Notes on a Designed Minibinder for a WbuC-Family Cupin

The target is a cupin fold metalloprotein of the WbuC family from Pseudoalteromonas; the sequence used may be one domain of it. The binder is a minibinder of 68 residues.

Target sequence: MSAAEFNQHPISKICQTDIETLIAKAKKSEHGHYRLCLHQDNAAHIQEMIIVVLAEARFPPHKHPVGKSESIHLINGSLATFIFDDNGAVQQVIKLGKGQDLMQRIEGGIWHLPICMSDYVVYHETLVGPYNKEADVILPKWSSANTDLTALEHLYSKLKKSLEKNNEYE
Starting binder: MSREELLKIKAAELVEELADSGLSDDEIEERIVAALSDFPEAEVREVARTQIRNYAALIENGAGFDYR

Predicted structure:
Amino acid sequence: MSAAEFNQHPISKICQTDIETLIAKAKKSEHGHYRLCLHQDNAAHIQEMIIVVLAEARFPPHKHPVGKSESIHLINGSLATFIFDDNGAVQQVIKLGKGQDLMQRIEGGIWHLPICMSDYVVYHETLVGPYNKEADVILPKWSSANTDLTALEHLYSKLKKSLEKNNEYE
Amino acid sequence: MSREELLKIKAAELVEELADSGLSDDEIEERIVAALSDFPEAEVREVARTQIRNYAALIENGAGFDYR
């Protein structure tokens, strides 16, 4: 039931066949995503992953602790990352792929939600380690979507719709 | 909202209603297929399986998305 695997090699490279294998694993995953950790374990000072996310996967808004920045470099597909203020209002949207931007970096302490905007998205992500799941993923008090799948589906629908309205006027 | 989005929301509602009922995942899937007969059965079944998985991930880990 794992959605992750760890690379044990001190030097590694990723070819297109590796990406295709990860896409197939994400499609079989019980979570709608899969990651290859290029680092050896959660104790690594730099967490670095190749991640596949399917369009049907659902993540709540979250942040990482101050000092634990993340970066995402797009490999395939398209991604829209919504940035929220401390009240839950959308402040910015970063769009990767389809001739748009290629990479994003988000400092720790900033609320965000990356949403797959294609059938699937593939990206490289780095995050400051060591990684502790209970401490390093912080959920907002302003969102009911943290434990309510129906609320999360409504949030996704609302956010995706907001991008369509902007495109209509331009 | 799109028809596809509506189906995802309705399936999510049903999963949440049935989650503590003592039913297996397969039984919940069948209940959802029966309840959403206005949609094509194959589509409903695929979405039901997806939402059952999304619910389990959300409850199990609070988020379920950053599995390591």

Every structure and every binding effect described here is computed; none has been measured.

The site on the target has three kinds of surface. One is a helical stretch, with Leu149, Thr150, Leu152, Glu153, His154 and Ser157. Another is a set of strands offering Arg35, Met49, Ile51 and Val53. Between them run loops carrying His31, Glu56, Arg58, Phe59, Pro60, His62 and Tyr131. The surface is therefore mixed: greasy patches, several histidines, and charges of both signs. The binder meets the helical stretch mainly with its helix 1 and helix 3, and reaches the strands with its C-terminal loop, residues 63 to 68. Each mutant below is compared with the incumbent, the best design so far, which at the outset is the starting binder.

The first mutant carries K8E and L58N. In the incumbent, binder Lys8 on helix 1 sits near target Arg58, a like charge, while binder Leu58 on helix 3 lies against target Asn146, Thr147, Asp148, Leu149 and Leu152. According to the prediction, K8E with L58N makes the binder far worse at holding the target, so the incumbent stays. The model gives no trustworthy placement for the mutant. A likely factor is the swap of a greasy leucine for a polar asparagine beside two target leucines, but the edits were not separated.

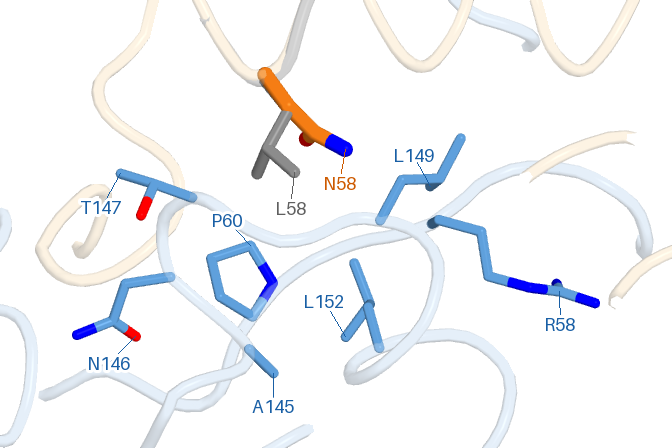
Close-up of L58N laid onto the earlier design's pose, old side chain gray, new one orange, and target residues in blue, including Leu149 and Leu152. Each close-up shows one of several predicted models, with close polar atoms joined by dashes; the description keeps to bonds found in a majority of the models.

The next mutant carries E16K and D66L. Binder Glu16 hydrogen-bonds to target Thr150 and to the backbone of Leu149 and Thr150, though it sits near the like charge of Asp148. Binder Asp66, in the C-terminal loop, forms a salt bridge with target Arg35 and a hydrogen bond to Tyr131. Binding strength for the E16K and D66L variant is predicted to be lower than for the incumbent, which is kept. Lys16 does gain a salt bridge with Asp148, but Leu66 makes only marginal contact with Tyr131 and Lys133. The new salt bridge probably does not repay the polar contacts lost at the two positions.

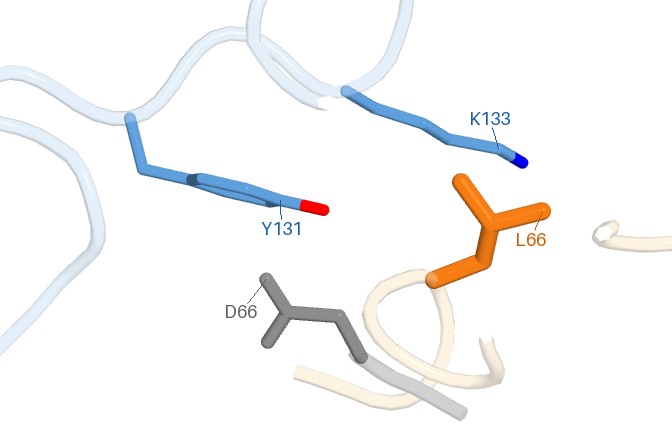
Close-up of D66L, the old binder laid onto the new pose, with target Tyr131 and Lys133.

Now N54D and Y67T. Binder Asn54 on helix 3 hydrogen-bonds to the backbone of target Glu56 and rests on Arg58 and Leu149; binder Tyr67 touches target Ala3. Grafting N54D and Y67T onto the incumbent is predicted to loosen its grip on the target by a large margin, and neither edit is kept. No reliable pose comes out. Asp54 would put a negative charge beside Glu56, also negative, which may contribute; the pair leaves the shares unknown.

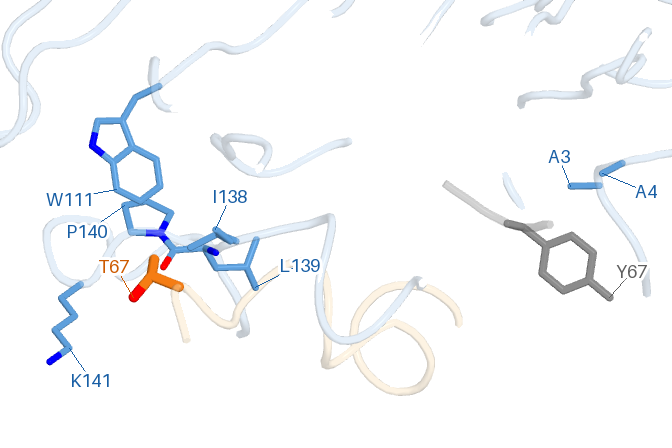
Close-up of Y67T laid onto the earlier design's pose, with target residues including Ala3, Ala4 and Trp111.

E5Q is a single edit. Binder Glu5, on helix 1, hydrogen-bonds to target Ser157 and lies against it. According to the prediction, E5Q makes the binder far worse at holding the target, and the incumbent stands. The mutant has no dependable pose. Glutamine is nearly the same size as glutamate and can still hydrogen-bond, so the lost negative charge is the likeliest cause, although the listed contacts do not show what that charge does.

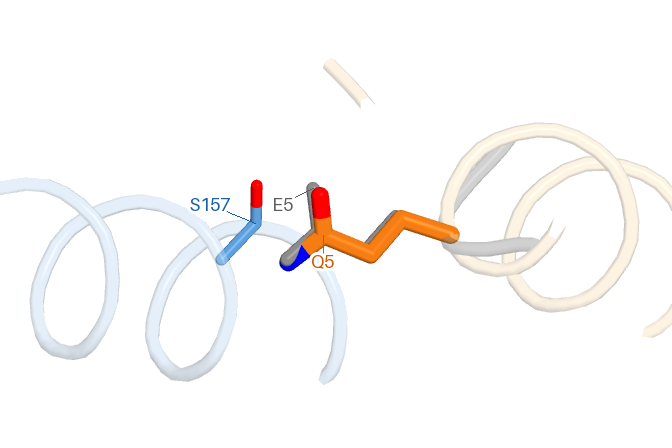
Close-up of E5Q laid onto the earlier design's pose, with target Ser157.

The next pair is A12L and F65P. Binder Ala12 on helix 1 sits against target Leu149. Binder Phe65 in the loop covers target Phe59, Pro60, His62 and Val137, and its backbone hydrogen-bonds to His33 and Arg35. Binding strength for the A12L and F65P variant is predicted to be far lower than for the incumbent, which remains. The model cannot settle on a pose. Proline has no backbone NH and no aromatic ring, so F65P plausibly costs contacts, but A12L may matter too.

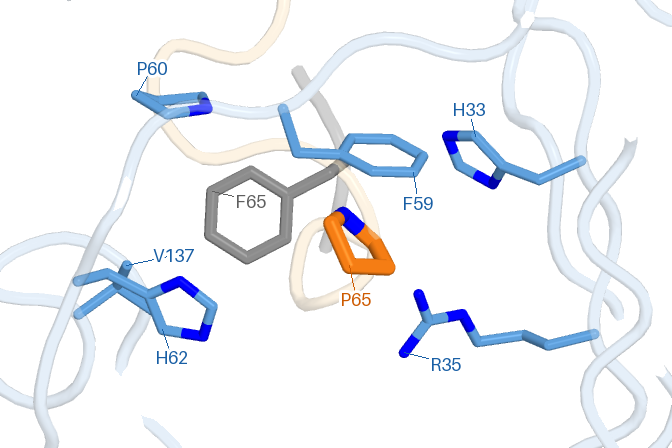
Close-up of F65P, with target His33, Arg35, Phe59, Pro60, His62 and Val137.

E5Y comes with G64H. Binder Glu5 again starts with its hydrogen bond to target Ser157, and binder Gly64 offers a backbone hydrogen bond to target His33. Grafting E5Y and G64H onto the incumbent is predicted to loosen its grip on the target, so both are dropped. The pose is too uncertain to read new contacts from. Tyrosine, like glutamine, lacks the negative charge of glutamate, which may be part of the reason; the effect of G64H cannot be separated.

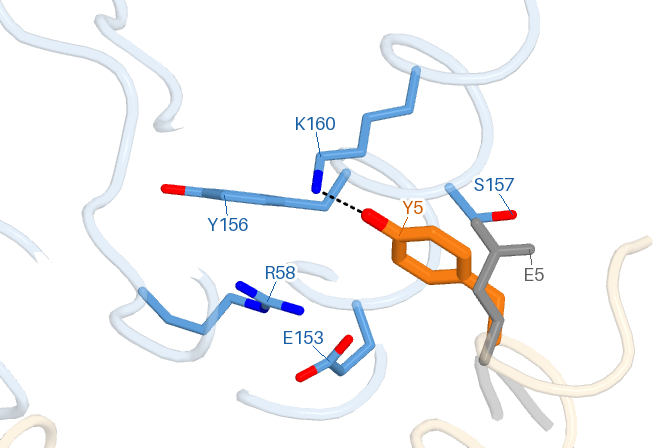
Close-up of E5Y, with target Arg58, Glu153, Tyr156, Ser157 and Lys160.

A12S is paired with R53P. Binder Ala12 rests on target Leu149, and binder Arg53, on helix 3, touches target Glu30. According to the prediction, A12S with R53P makes the binder far worse at holding the target, and the incumbent is unchanged. No confident arrangement is returned. The proline is the likelier culprit, since it fits poorly inside a helix, but this is an inference from a double mutant.

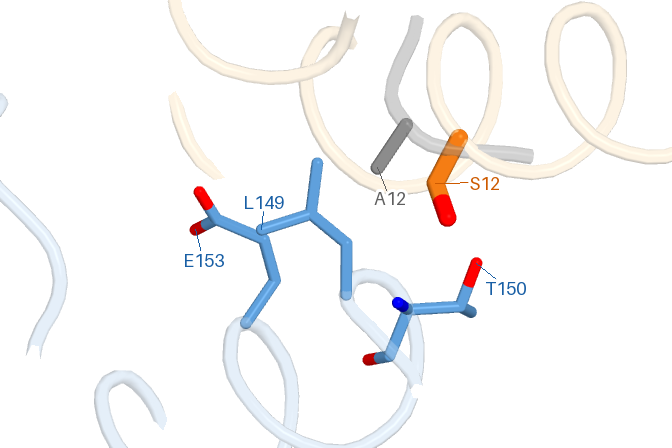
Close-up of A12S laid onto the earlier design's pose, with target Leu149, Thr150 and Glu153.

Q51P stands alone. Binder Gln51 on helix 3 hydrogen-bonds to target Glu153 and lies against Leu149. Binding strength for the Q51P variant is predicted to be far lower than for the incumbent, which is retained. The mutant's pose is not reliable. Proline cannot make the glutamine's side-chain hydrogen bond and tends to disturb a helix, and either would fit the result.

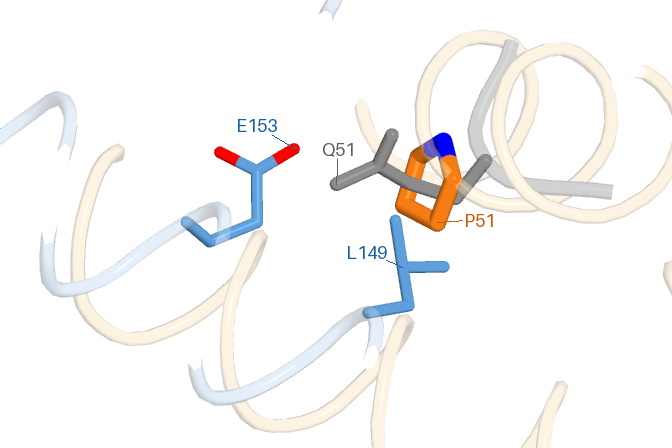
Close-up of Q51P, with target Leu149 and Glu153.

R68F changes the binder's last residue. Arg68 hydrogen-bonds to target Gln47 and touches Phe6, Cys37, Met49 and Tyr131, but it also sits near Arg35, a like charge. Grafting R68F onto the incumbent is predicted to improve its grip on the target, and the mutant becomes the new incumbent. Phe68 now lies against target His33, Ile51, Val53, Phe59 and His62, with backbone hydrogen bonds to His62 and His64. An aromatic side chain probably suits this largely greasy pocket better than a charged one, and the clash of like charges is gone.

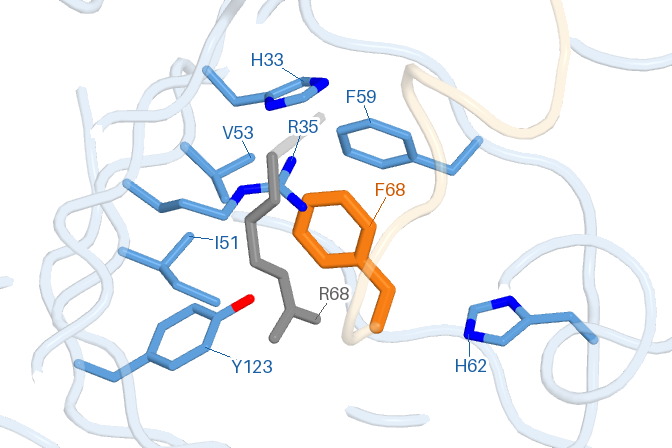
Close-up of R68F, the old binder laid onto the new pose, with target residues including His33, Ile51, Val53, Phe59 and His62.

With Phe68 in place, the next mutant carries L58F and F68H. Binder Leu58 lies against target Pro60, Asn146, Thr147, Asp148, Leu149 and Leu152; Phe68 has the contacts just described. According to the prediction, L58F with F68H makes the binder worse at holding the target, so Leu58 and Phe68 stay. Phe58 keeps most of the leucine's neighbors but loses Leu149. His68 leaves the pocket for slight contact with Phe6, Cys37 and Asn42. Histidine is more polar than phenylalanine, which may explain the move, though the pair is not resolved.

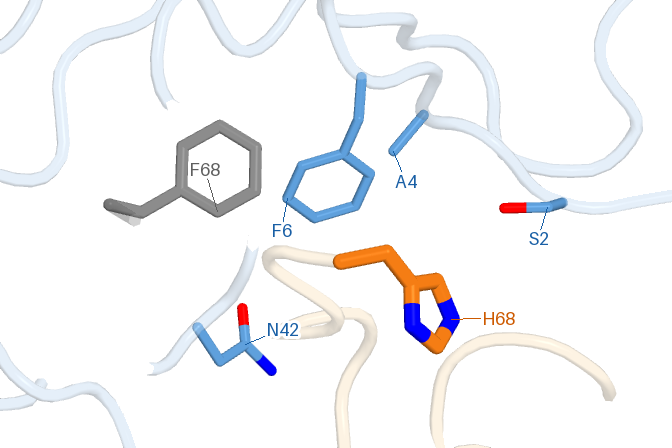
Close-up of F68H, the old binder laid onto the new pose, with target Ser2, Ala4, Phe6 and Asn42.

E5D returns to helix 1, where binder Glu5 hydrogen-bonds to target Ser157. Binding strength for the E5D variant is predicted to be higher than for the incumbent, and Asp5 is carried forward. Asp5 touches the same serine and makes the same kind of hydrogen bond. The negative charge is kept on a shorter side chain; the contacts do not show why shorter should be better.

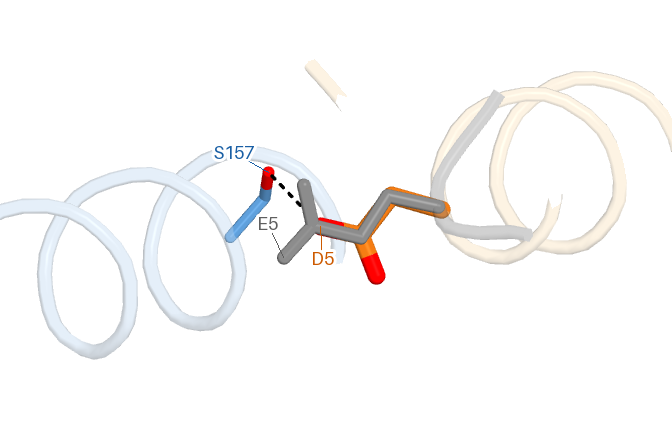
Close-up of E5D, with target Ser157.

A12N and Q51R come together. Binder Ala12 sits on target Leu149; binder Gln51 touches Leu149 and Glu153 and hydrogen-bonds to the latter. Grafting A12N and Q51R onto the incumbent is predicted to loosen its grip on the target greatly, and neither is kept. There is no trustworthy pose. Arg51 could in principle pair with Glu153, so charge does not explain the loss. Asn12 puts a larger, polar side chain against a leucine, a possible cause.

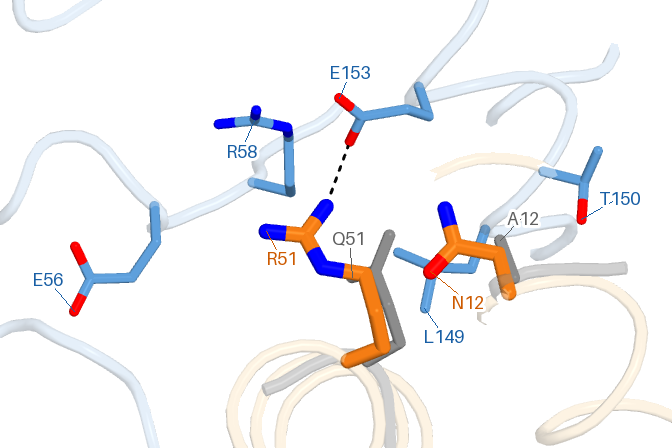
Close-up of A12N and Q51R, with target Glu56, Arg58, Leu149, Thr150 and Glu153.

The following mutant carries A57S and I59K, both on helix 3. Binder Ala57 only grazes target His31, and binder Ile59 only grazes Thr147. According to the prediction, A57S with I59K makes the binder better at holding the target, and both edits are carried forward. Ser57 hydrogen-bonds to His31, and Lys59 to the backbone of Thr147. Side chains able to hydrogen-bond probably suit these polar spots better than greasy ones, but the two were never tested apart.

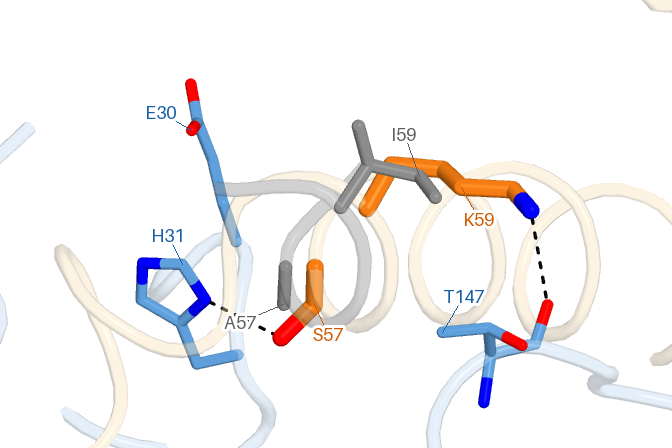
Close-up of A57S and I59K, with target Glu30, His31 and Thr147.

F65R and Y67R change the loop twice. Binder Phe65 covers target Phe59, Pro60, His62 and Val137. Binder Tyr67 now reaches Arg35, Gln47, Met49, Leu127 and Tyr131, with a hydrogen bond to Gln47. Binding strength for the F65R and Y67R variant is predicted to be far lower than for the incumbent, which stays. Arg65 lies against Lys133 and Val137, and Arg67 sits beside Arg35. Both arginines thus meet a positive charge, a plausible reason for the loss, along with the missing rings.

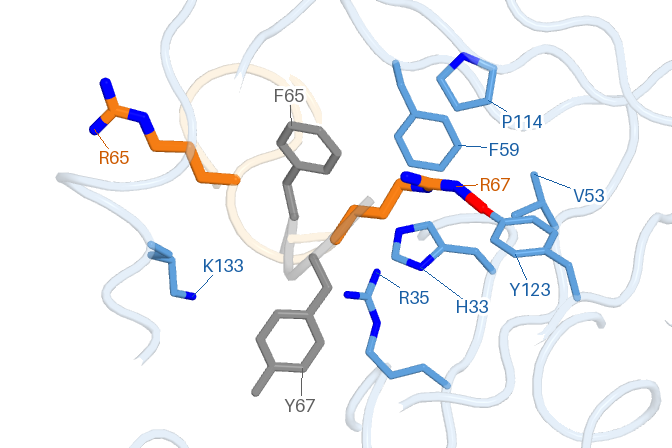
Close-up of F65R and Y67R, the old binder laid onto the new pose, with target residues including His33, Arg35, Phe59 and Lys133.

T50V and A63G form the next mutant. Binder Thr50 on helix 3 touches target Glu56, and binder Ala63 in the loop has no steady contact. Grafting T50V and A63G onto the incumbent is predicted to improve its grip on the target, and both are carried forward. Val50 still touches Glu56. Gly63 gains a backbone hydrogen bond to His33, and Asp66 one to Tyr131. The new backbone bonds may account for the gain, but the edits are not separated.

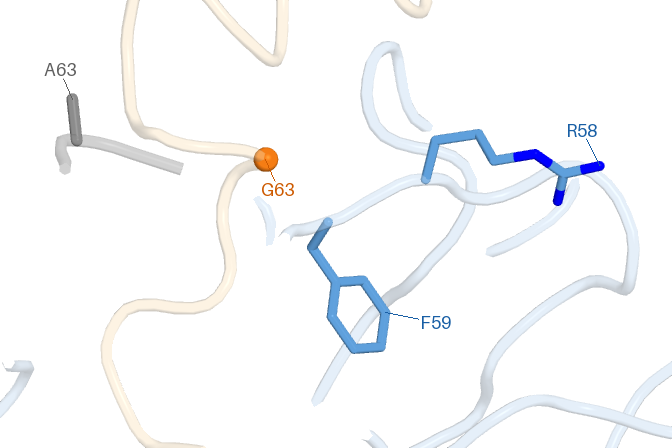
Close-up of A63G, the old binder laid onto the new pose, with target Arg58 and Phe59.

G63F tests the same loop position. Binder Gly63 has its backbone hydrogen bond to target His33. According to the prediction, G63F makes the binder worse at holding the target, and Gly63 remains. Phe63 does find Arg58, Pro60, Leu149 and Leu152, but the bond to His33 disappears, Glu16 loses its contact with Thr150, and Leu58 loses Leu152. The bulky ring probably displaces neighbors that were already well placed.

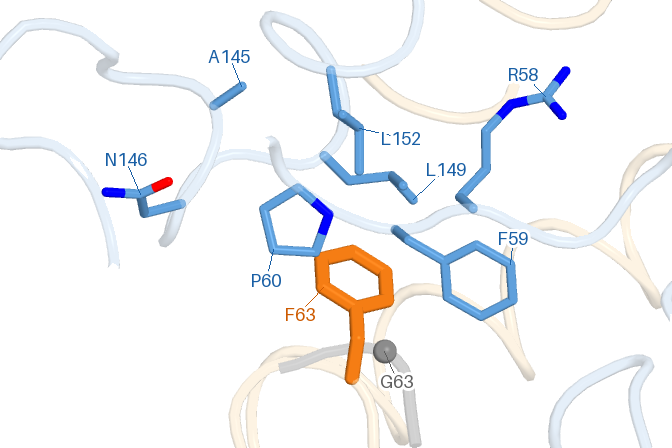
Close-up of G63F, with target residues including Arg58, Pro60, Leu149 and Leu152.

I9N is again a single edit. Binder Ile9 on helix 1 lies against target Glu153 and His154. Binding strength for the I9N variant is predicted to be far lower than for the incumbent, which is kept. Asn9 gains hydrogen bonds to Ser157 and to the backbone of His154, yet Asp5 loses its bond to Ser157, Glu13 its backbone bond to Thr150, and Gln51 its contact with Leu149. The new polar contacts probably do not make up for the lost greasy side chain and its neighbors' contacts.

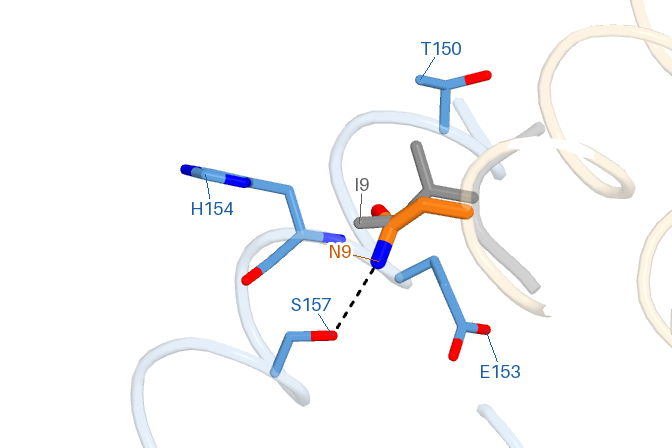
Close-up of I9N, with target Thr150, Glu153, His154 and Ser157.

V50P is paired with F65I. Binder Val50 touches target Glu56, and binder Phe65 covers Phe59, Pro60 and Val137. Grafting V50P and F65I onto the incumbent is predicted to loosen its grip on the target, so neither is kept. Pro50 still touches Glu56, and Ile65 keeps its neighbors and adds His62. Elsewhere some contacts with Leu149 and Thr150 appear, while Asn54 loses Leu149, Leu58 loses Asp148, and Asp66 loses its backbone bond to Tyr131. This mixed picture does not clearly explain the result.

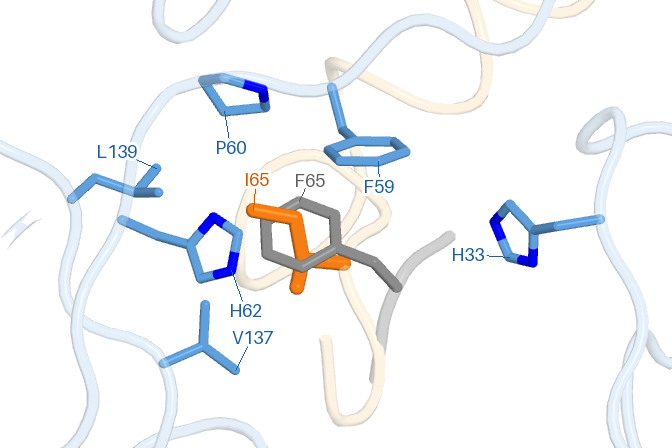
Close-up of F65I, with target His33, Phe59, Pro60, His62, Val137 and Leu139.

Y67D alters the loop once more. Binder Tyr67 lies against target Arg35, Met49 and Tyr131, hydrogen-bonds to Asn42, and makes a backbone hydrogen bond to Tyr131. According to the prediction, Y67D makes the binder worse at holding the target, and Tyr67 stays. Asp67 has only a faint contact with Arg35, despite the opposite charge. The small acid probably cannot replace the broad contact of the aromatic ring.

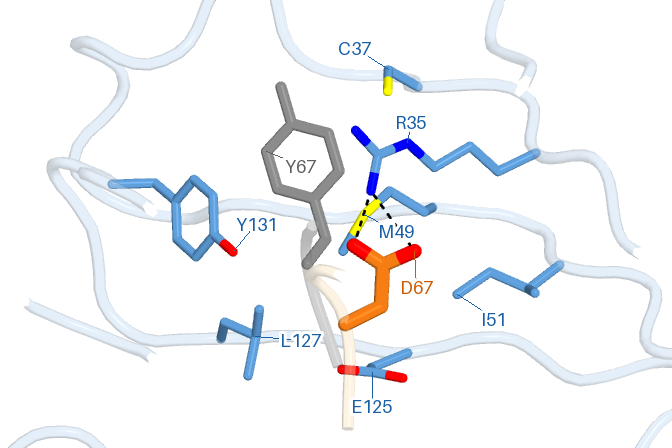
Close-up of Y67D, with target residues including Arg35, Met49, Leu127 and Tyr131.

The overall best is therefore the incumbent carrying E5D, T50V, A57S, I59K, A63G and R68F. It is predicted to bind far better than the starting binder, with a confidently modelled interface.

Final binder: MSREDLLKIKAAELVEELADSGLSDDEIEERIVAALSDFPEAEVREVARVQIRNYASLKENGGGFDYF

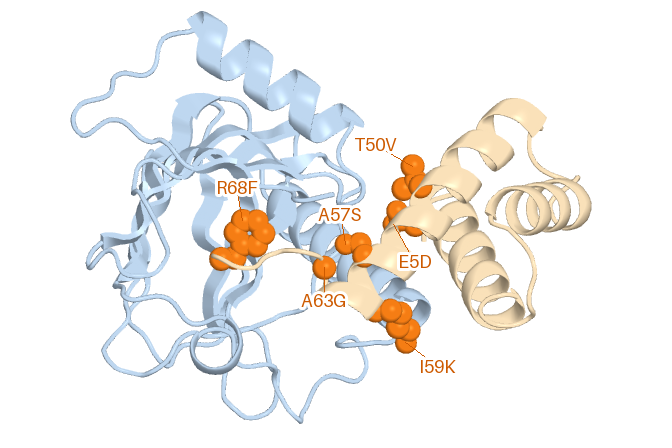
The whole final complex, target pale blue and binder pale orange, with the side chains that differ from the start as orange spheres.

What does this target want from a binder, as far as the predictions go? On helix 1, they favor a short acid at position 5, facing Ser157; both uncharged replacements fare worse. Position 9 wants a greasy side chain, and asparagine fails there even with new hydrogen bonds. Alanine is favored at position 12 against Leu149, since leucine, serine and asparagine all come with large losses, though always beside a second edit. Glu16 looks worth keeping for its bonds around Thr150, with the same caution.

On helix 3, Gln51 is best left alone, and proline is to be avoided: it accompanies a loss at positions 50, 51 and 53, and at 51 it acts alone. Leucine is the favored choice at 58, and hydrogen-bonding side chains at 57 and 59, again judged only from paired edits.

In the C-terminal loop, the predictions favor glycine at 63, where a bulky ring costs more than it brings. They also favor aromatic side chains at 65, 67 and 68: phenylalanine, tyrosine and phenylalanine. The evidence is firmest for Tyr67 over aspartate and Phe68 over arginine, and weaker at 65, where every replacement was paired. Extra positive charge near Arg35 and Lys133 is best avoided. The broader lesson is that a new contact is not a gain in itself; it has to be weighed against the contacts it displaces.